The target was a UPF0231 family protein from Oceanospirillaceae.

Target sequence: MDYRFFYNERQLPCARLSMDHEAFGLWLTDELGADTEQLSRLLQAITSLEQGQQTDFQWQGRDFLLRLTRDDAEVIALVLLQDHSLEELEGEDLEFYDAESFAACGLDDFKELLSEWQEFLLD

Starting minibinder sequence: NRPPGQPPSPAEKAAYFARYNQVEGALSAVNKALAKAIRETSRQLKALRAQGKTGSREDQELEALLRYLRRERGFVARMQLRLGRAAREVANQ

Backbone model:
């Protein structure tokens, strides 16, 4: 993943990701932001998945659903869940949707992204 | 446009949200129509493949239509996301 972290003119932390991962940047900026308590909870959830203590984890934000498994992380725009269940969408090829409405990566890459965000917020 | 540093009046906010509701409602209706078309096209593709016609011309045409519909639905979803964010910024002033 290719990403850049910065503070905007209002001193709010922002993330911009590229190469079909733009939705993670929107999610980091607009949903997680500087909420270090929620960030810590997410990192703990990832550890639980890695250790096999749970099989999946979900967090519904304002605009996106975050889904984590042992292998993968996904963000999905909630408007794509209109008139569809999650089960119906799992049969679809989600990579054809717009990069601002869906993104996926390996759980290891997502863990690294969150760790780098955490370090950025401490600077 | 208002000068920077002046929040919108209650009347200006009300007019903004009336327009927002109209545009968002239209985008939501298009999203739902595309979702329905995607479901129907997917059913047709599955039925065709159950007849042993995977890779046929008909299969390729349905797959192309499905990709088009999913791409268009993704663009509608992006518009809904951007519109919703803009509306929340207005509401927070």
């Amino acid at each position: 993943m290719d990403y850049r972290f910065f503070y905007n003119e209002r001193q709010l932390p922002c993330a911009r990701l590229s190469m079909d991962h733009e939705a993670f940047g929107l999610w980091l900026t607009d949903e997680l932001g500087a909420d270090t308590e929620q960030l810590s909870r997410l990192l703990q959830a990832i550890t639980s998945l890695e250790q096999g203590q749970q099989t999946d984890f979900q967090w519904q934000g304002r605009d996106f659903l975050l889904r984590l498994t042992r292998d993968d992380a996904e963000v999905i725009a909630l408007v794509l869940l209109q008139d569809h269940s999650l089960e119906e969408l799992e049969g679809e090829d989600l990579e054809f949707y717009d990069a601002e409405s869906f993104a996926a990566c390996g759980l290891d890459d997502f863990k690294e992204l969150l760790s780098e965000w955490q370090e950025f917020l401490l600077d | 446009n208002r000068p920077p540093g002046q929040p919108p009046s209650p009347a200006e906010k009300a007019a903004y949200f009336a327009r927002y509701n109209q545009v968002e409602g239209a985008l939501s209706a298009v999203n739902k129509a595309l979702a329905k078309a995607i479901r129907e096209t997917s059913r047709q593709l599955k039925a065709l493949r159950a007849q042993g016609k995977t890779g046929s011309r008909e299969d390729q045409e349905l797959e192309a239509l499905l990709r088009y519909l999913r791409r268009e639905r993704g663009f509608v979803a992006r518009m809904q996301l951007r519109l919703g964010r803009a509306a929340r910024e207005v509401a927070n002033q």

All structures and binding effects described here were predicted by computation, and none is an experimental finding.

## Design 1: positions 30 and 74

The starting binder, the first reference, received p.Val30Glu in helix 1 and p.Gly74Ser in helix 2. Val30 had no lasting target contact, while Gly74 grazed the target's Tyr97, Asp98 and Ser101.

The pair was predicted to leave the complex about as stable as before, and was not kept. Glu30 found no partner. Ser74 hydrogen-bonded to the backbone of target Phe96 and Asp98 and leaned on Tyr97, but binder Arg70, Arg73 and Arg78 lost packing, perhaps cancelling the gain.

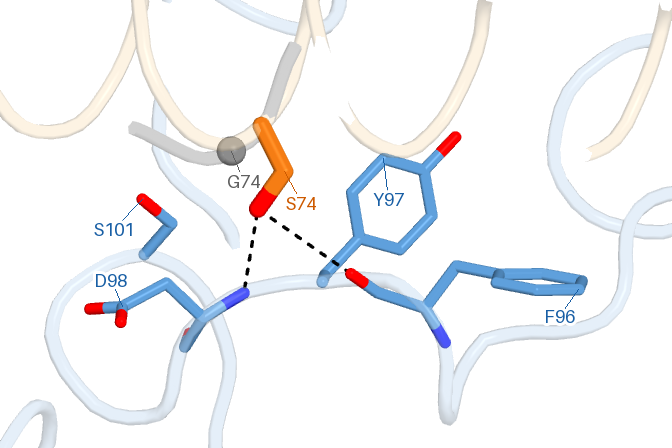
The p.Gly74Ser site, with the old residue gray, the new one orange and target Phe96, Tyr97, Asp98 and Ser101 blue. Only one of the repeated predictions is pictured each time, with dashes for its possible hydrogen bonds; the text goes by what most predictions agree on, which may be fewer bonds.

## Design 2: positions 14, 23 and 77

This design combined p.Ala14Arg, p.Val23Leu and p.Ala77Leu. Binder Ala14 and Val23, in helix 1, had no regular target partners; Ala77, in helix 2, rested against target Leu80.

The modelled interface was far less stable, with no reliable placement of the binder. Leucine may have been too bulky for the space at 77, although the other substitutions could have contributed.

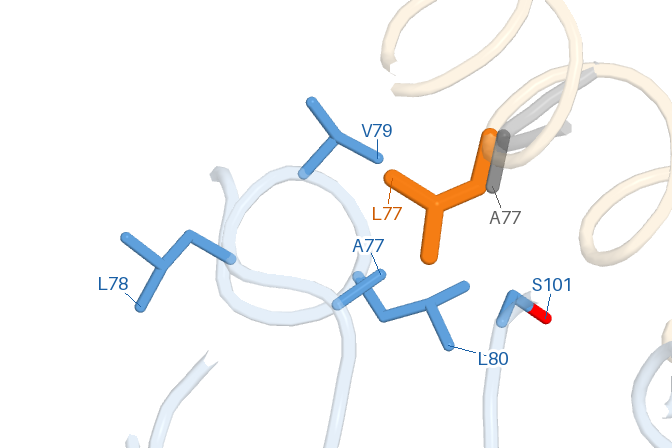
p.Ala77Leu laid onto the reference pose, near target Val79 and Leu80.

## Design 3: positions 39, 80 and 82

Next came p.Arg39Glu, p.Gln80Trp and p.Arg82Val. Binder Arg39 hydrogen-bonded to the target's Asp83 backbone and formed a salt bridge with its Glu88. Binder Gln80 lay against target Val79, and binder Arg82 paired with target Glu100.

The binder showed a large predicted loss in affinity, and its position became uncertain. Removing salt bridges and placing a negative charge near target Glu88 were plausible causes, inseparable here from the added bulk of tryptophan.

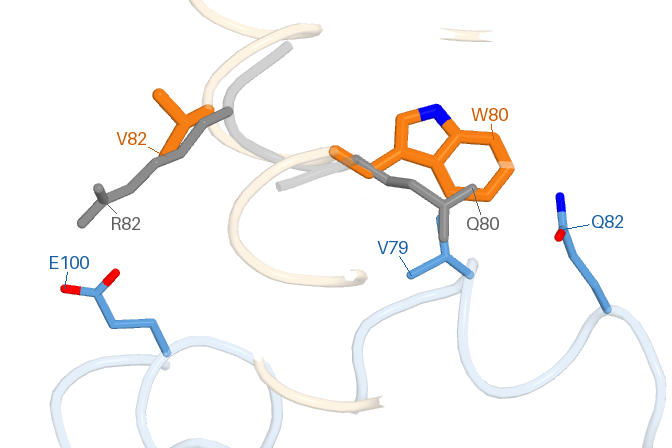
p.Gln80Trp and p.Arg82Val with target Val79, Gln82 and Glu100.

## Design 4: position 74

A single substitution, p.Gly74Tyr, put an aromatic ring where glycine had only brushed target Tyr97, Asp98 and Ser101.

Computed stability was essentially unchanged, so the reference stayed. Tyr74 nestled against target Leu80, Phe96, Tyr97 and Asp98 and hydrogen-bonded to Glu92. Binder Arg70 gained contact with Phe96, but it and Arg73 lost Tyr97, suggesting that the ring partly displaced existing contacts.

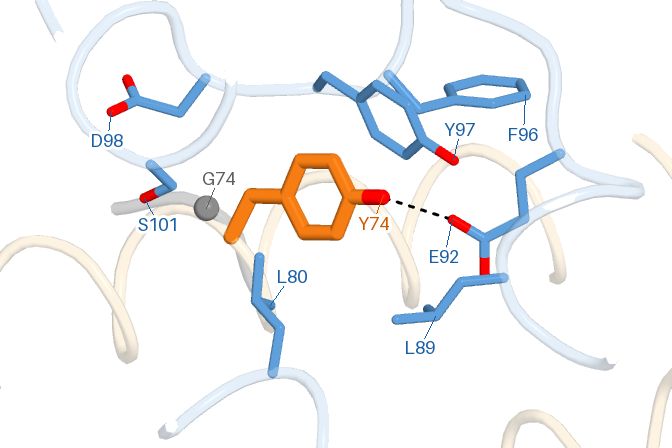
p.Gly74Tyr among target Leu80, Glu92, Phe96, Tyr97 and Asp98.

## Design 5: positions 32, 70 and 74

Here p.Gly74Tyr was joined by p.Lys32Ser and p.Arg70Lys. In helix 1, Lys32 scarcely reached target Asp83. In helix 2, Arg70 lay against target Glu92 and Tyr97, forming a salt bridge with the former, near the lightly engaged Gly74.

The predicted interface was far more stable, and this design became the reference. Ser32 hydrogen-bonded to target Gln82 and Asp83, while binder Ser28, Asn31 and Ala35 gained contacts with the same stretch. Lys70 met target Glu92 and Phe96 without the salt bridge. Tyr74 sat among target Leu80, Leu89, Glu92, Phe96 and Tyr97, again hydrogen-bonding to Glu92.

Serine may have let helix 1 settle closer, and lysine may have made room for the ring. Tyrosine alone had been neutral, so the gain apparently needed at least one of its companions.

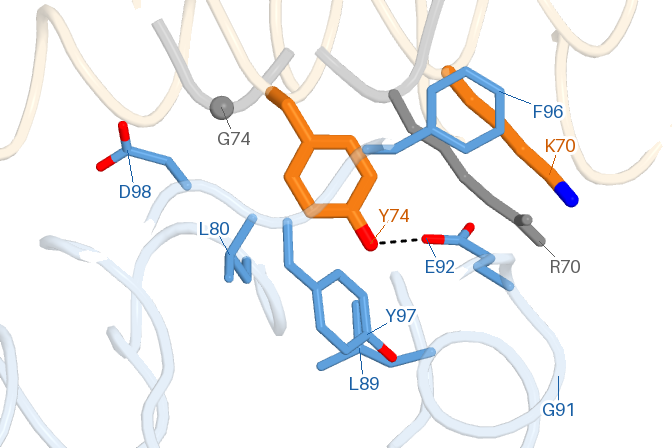
p.Gly74Tyr and p.Arg70Lys with target Leu80, Leu89, Glu92, Phe96 and Tyr97.

## Design 6: positions 32 and 78

The substitutions were p.Ser32Ala and p.Arg78Lys. Binder Ser32 hydrogen-bonded to target Gln82 and Asp83, and binder Arg78 lay against target Asp98 in a salt bridge.

Predicted affinity fell far below that of the reference, and no dependable binding mode emerged. Alanine lacks serine's hydroxyl, and lysine keeps arginine's charge without its reach or broad hydrogen-bonding group. Either difference could have mattered.

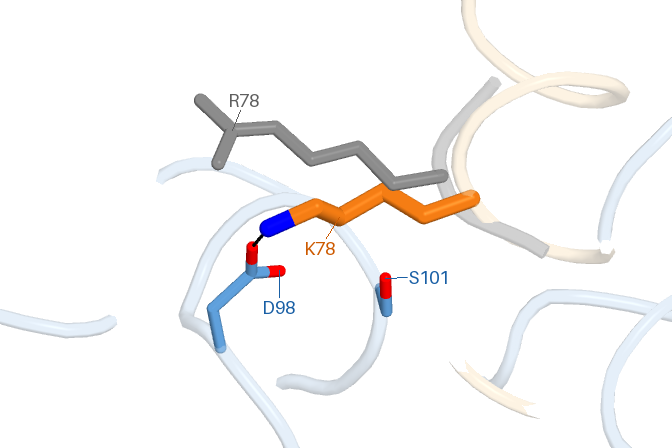
p.Arg78Lys beside target Asp98 and Ser101.

## Design 7: position 39

On its own, p.Arg39Ser shortened the helix 1 side chain that reached the target's Asp83 backbone and Glu88.

This was predicted to destabilize the complex severely, leaving its arrangement unresolved. Serine is uncharged and probably too short to reach either partner. With nothing else changed, the result pointed to Arg39 as an anchor.

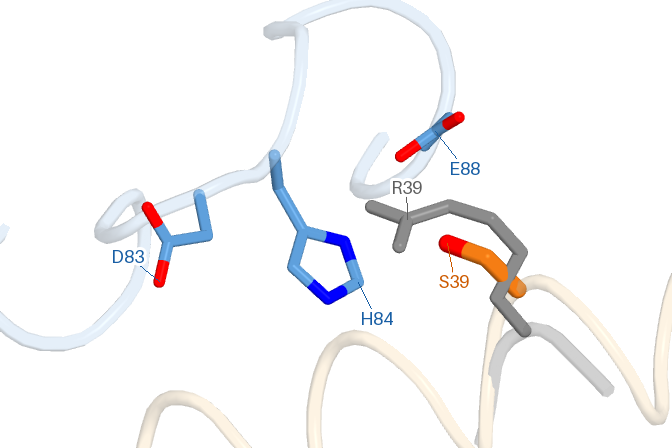
p.Arg39Ser with target Asp83, His84 and Glu88.

## Design 8: positions 38, 71 and 77

This design carried p.Ile38Leu, p.Arg71Met and p.Ala77Ser. Binder Ile38 skimmed target His84 and Glu92, Arg71 rested on target Phe96, and Ala77 was tucked against target Val79 and Leu80.

The interface was expected to be much less stable, and the binder could not be placed with confidence. A hydroxyl at 77 may have suited its hydrophobic neighbours poorly, and methionine removed a positive charge near an acidic surface, but neither effect was isolated.

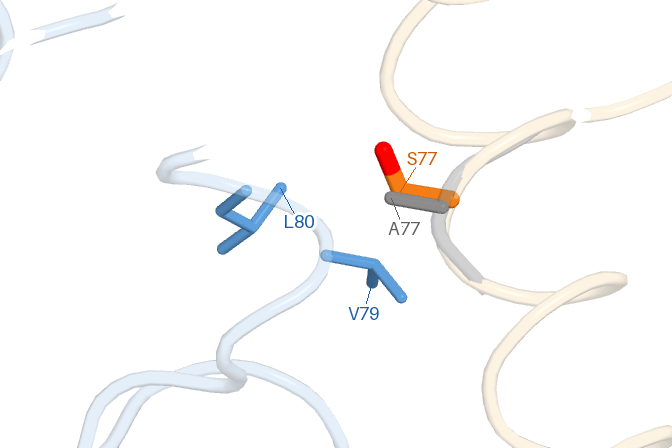
p.Ala77Ser against target Val79 and Leu80.

## Design 9: position 73

The substitution p.Arg73Phe replaced a helix 2 arginine that hydrogen-bonded to the backbone of target Val79, Leu80 and Gln82 and lay against Leu80 and His84.

The binder showed a predicted gain in affinity and became the reference. Phe73 kept the packing against Leu80 and His84, and binder Lys70 gained a salt bridge to target Glu92. Binder Tyr74 lost its hydrogen bond to Glu92 and its contact with target Leu89. A ring may have covered this patch without the cost of stripping water from a charged group, outweighing the lost hydrogen bonds.

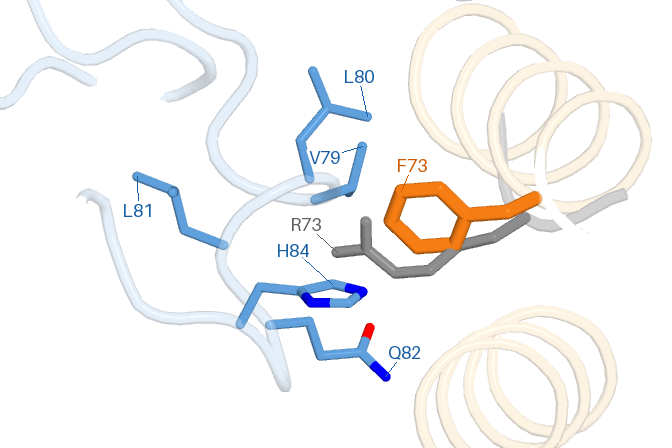
p.Arg73Phe with target Val79, Leu80, Gln82 and His84.

## Design 10: positions 67 and 88

Two helix 2 arginines were exchanged through p.Arg67Gln and p.Arg88Ala. Arg67 rested on target Phe96. Arg88 formed a salt bridge with target Asp63 while lying against the like-charged target Arg62.

The pair greatly destabilized the modelled complex, and no trustworthy pose was found. Any relief of repulsion from Arg62 was apparently outweighed by losing the salt bridge, the arginine at 67, or both.

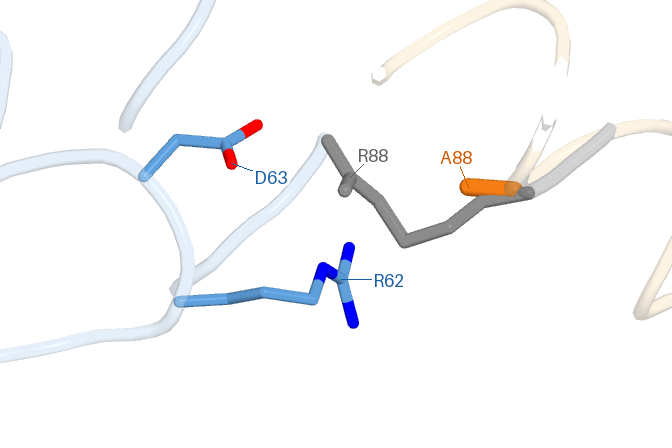
p.Arg88Ala laid onto the reference pose, beside target Arg62 and Asp63.

## Design 11: positions 70, 73 and 80

Helix 2 received p.Lys70His, p.Phe73Asn and p.Gln80Leu. Lys70 paired with target Glu92 and touched Phe96, while Phe73 covered target Leu80 and His84. Gln80 met target Val79 and hydrogen-bonded to Gln82.

The predicted interface was far weaker, with the binder's location in doubt. Each substitution removed something plausibly useful: a dependable positive charge, a hydrophobic ring or a hydrogen-bonding amide.

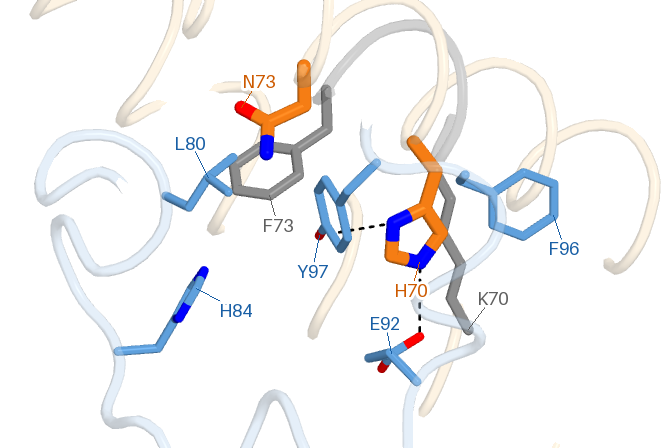
p.Lys70His and p.Phe73Asn with target Leu80, His84, Glu92 and Phe96.

## Design 12: positions 80, 88 and 89

This design combined p.Gln80Ser, p.Arg88Gln and p.Glu89Trp. Binder Gln80 engaged target Val79 and Gln82, Arg88 met target Arg62 and Asp63, and Glu89 had no consistent partner.

Computed affinity dropped sharply, and the complex had no well-defined geometry. Serine may have fallen short of Gln80's partners, and glutamine could not form a salt bridge with Asp63. Tryptophan's part was unclear.

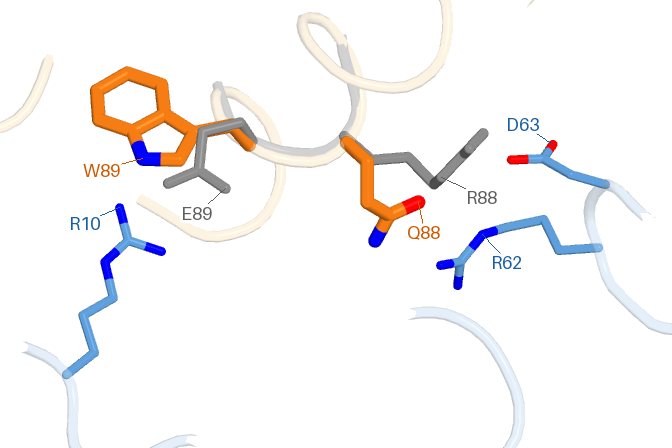
p.Arg88Gln and p.Glu89Trp laid onto the reference pose, with target Arg10, Arg62 and Asp63.

## Design 13: positions 88 and 89

With p.Arg88Glu, the charge facing target Arg62 and Asp63 was reversed, while p.Glu89Ser altered a binder neighbour that lacked stable target contacts.

The outcome was a large predicted destabilization, without a credible docked arrangement. Glutamate might have attracted Arg62, but it would also have repelled Asp63, which may have been the more important partner.

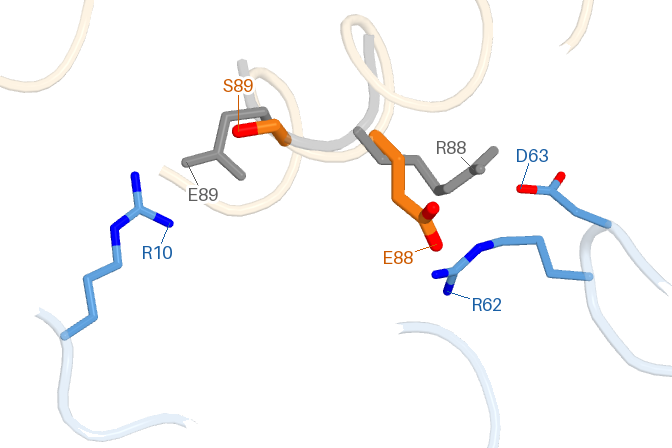
p.Arg88Glu and p.Glu89Ser laid onto the reference pose, near target Arg10, Arg62 and Asp63.

## Design 14: positions 70 and 88

The reversion p.Lys70Arg accompanied p.Arg88Asn. Binder Lys70 contacted target Glu92 and Phe96, and Arg88 contacted target Arg62 and Asp63.

The modelled interface was much less stable, and the binder's orientation was unsettled. Arginine may have crowded binder Tyr74, while asparagine gave up the salt bridge to Asp63. Every design lacking Arg88 fared badly, although each also carried another substitution.

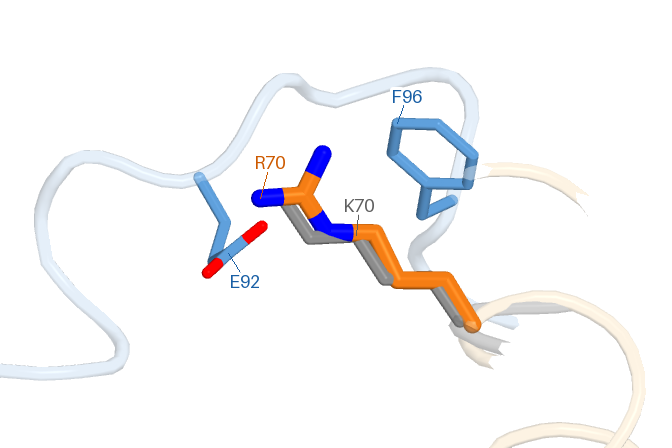
p.Lys70Arg laid onto the reference pose, beside target Glu92 and Phe96.

## Design 15: position 73

In p.Phe73Leu, a smaller aliphatic side chain replaced the ring lying against target Leu80 and His84.

The binder showed a predicted loss in affinity relative to the reference. Leu73 retained Leu80 but not His84. Binder Leu81 gained contact with target Ser101, but binder Lys70 and Arg71 lost salt bridges to target Glu92 and Glu95, respectively. Hydrophobicity alone seemed insufficient: arginine and phenylalanine both reached His84, and only phenylalanine did so uncharged.

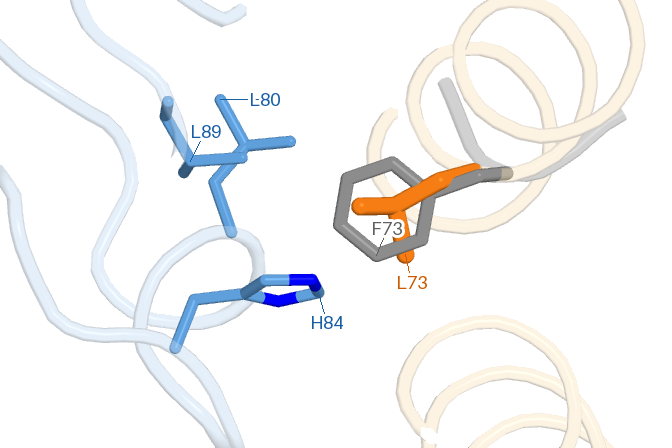
p.Phe73Leu with target Leu80, His84 and Leu89.

## Design 16: positions 21 and 83

The substitutions p.Asn21Arg in helix 1 and p.Leu83Ala in helix 2 changed residues with no persistent target contact.

Together they were predicted to stabilize the complex, and this design became the reference. Neither new residue engaged the target. Binder Asn92 gained a backbone hydrogen bond to target Arg10, while binder Ala77 and Leu81 lost contact with target Leu80 and Phe64, respectively. These changes did not clearly explain the gain; a shift in how the helices sat together was one possibility.

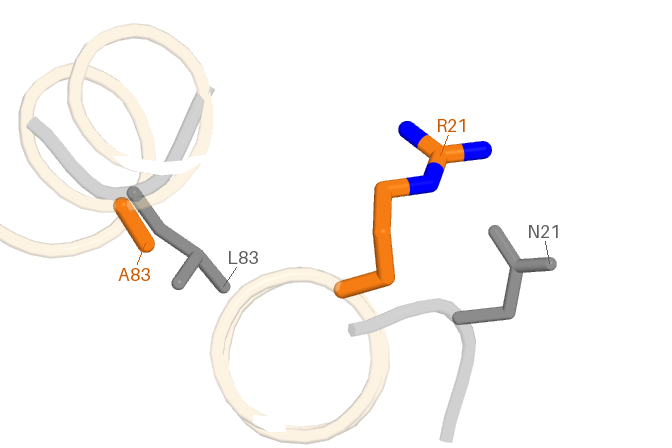
p.Asn21Arg and p.Leu83Ala, with no target residue close enough to be drawn.

## Design 17: positions 39 and 74

This design paired p.Arg39Trp with p.Tyr74Val. Binder Arg39 held the target's Asp83 backbone and Glu88, and Tyr74 lay among target Leu80, Glu92, Phe96 and Tyr97.

The predicted interface was far less stable and could not be reliably modelled. Like glutamate and serine, tryptophan could not supply the positive charge at 39, which might alone have explained the loss. Valine probably also left much of the tyrosine's space empty.

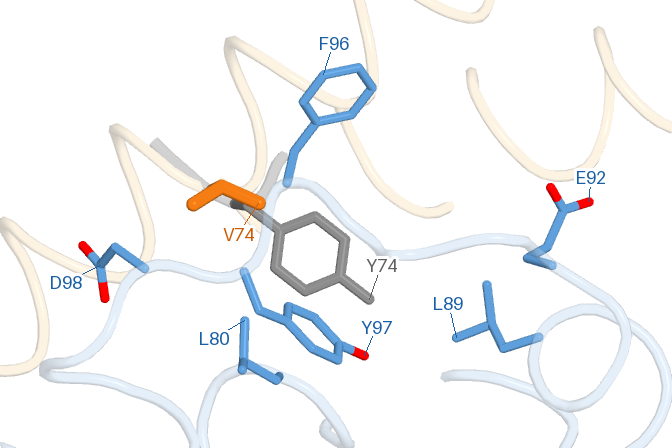
p.Tyr74Val among target Leu80, Glu92, Phe96 and Tyr97.

## What the predictions favored

Design 16 was the best overall, with a confidently modelled interface and much stronger predicted binding than the start. It carried p.Asn21Arg, p.Lys32Ser, p.Arg70Lys, p.Arg73Phe, p.Gly74Tyr and p.Leu83Ala.

Final sequence: NRPPGQPPSPAEKAAYFARYRQVEGALSAVNSALAKAIRETSRQLKALRAQGKTGSREDQELEALLRYLKREFYFVARMQLRAGRAAREVANQ

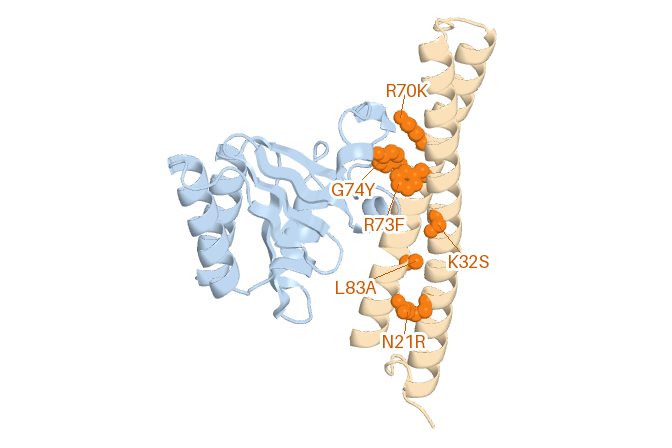
The final complex, with the target pale blue, the binder pale orange and side chains differing from the start as orange spheres.

The predictions favored an aromatic center ringed by positive charges. Binder Phe73 covered target Leu80 and His84, outperforming arginine and leucine. Tyr74 sat against target Leu80, Phe96 and Tyr97, but featured in a gain only alongside Ser32 and Lys70. Small or polar side chains completed this region: binder Ala77 and Gln80 near target Val79, and Ser28, Asn31 and Ser32 along target Val79 to Asp83.

Around them, binder Arg39 paired with target Glu88, Arg67 and Arg71 with Glu95, Lys70 with Glu92, Arg78 with Asp98, Arg82 with Glu100, Arg85 with Asp30, and Arg88 with Asp63. Support was firmest for Arg39, the only one replaced on its own.

The predictions argued against removing or reversing these charges, even at position 88 beside the target's Arg62, and against shrinking the ring at 73. More tentatively, because the substitutions came in groups, they disfavored a bulky or polar residue at 77, shrinking Tyr74, and losing the hydrogen-bonding side chains at 32 and 80.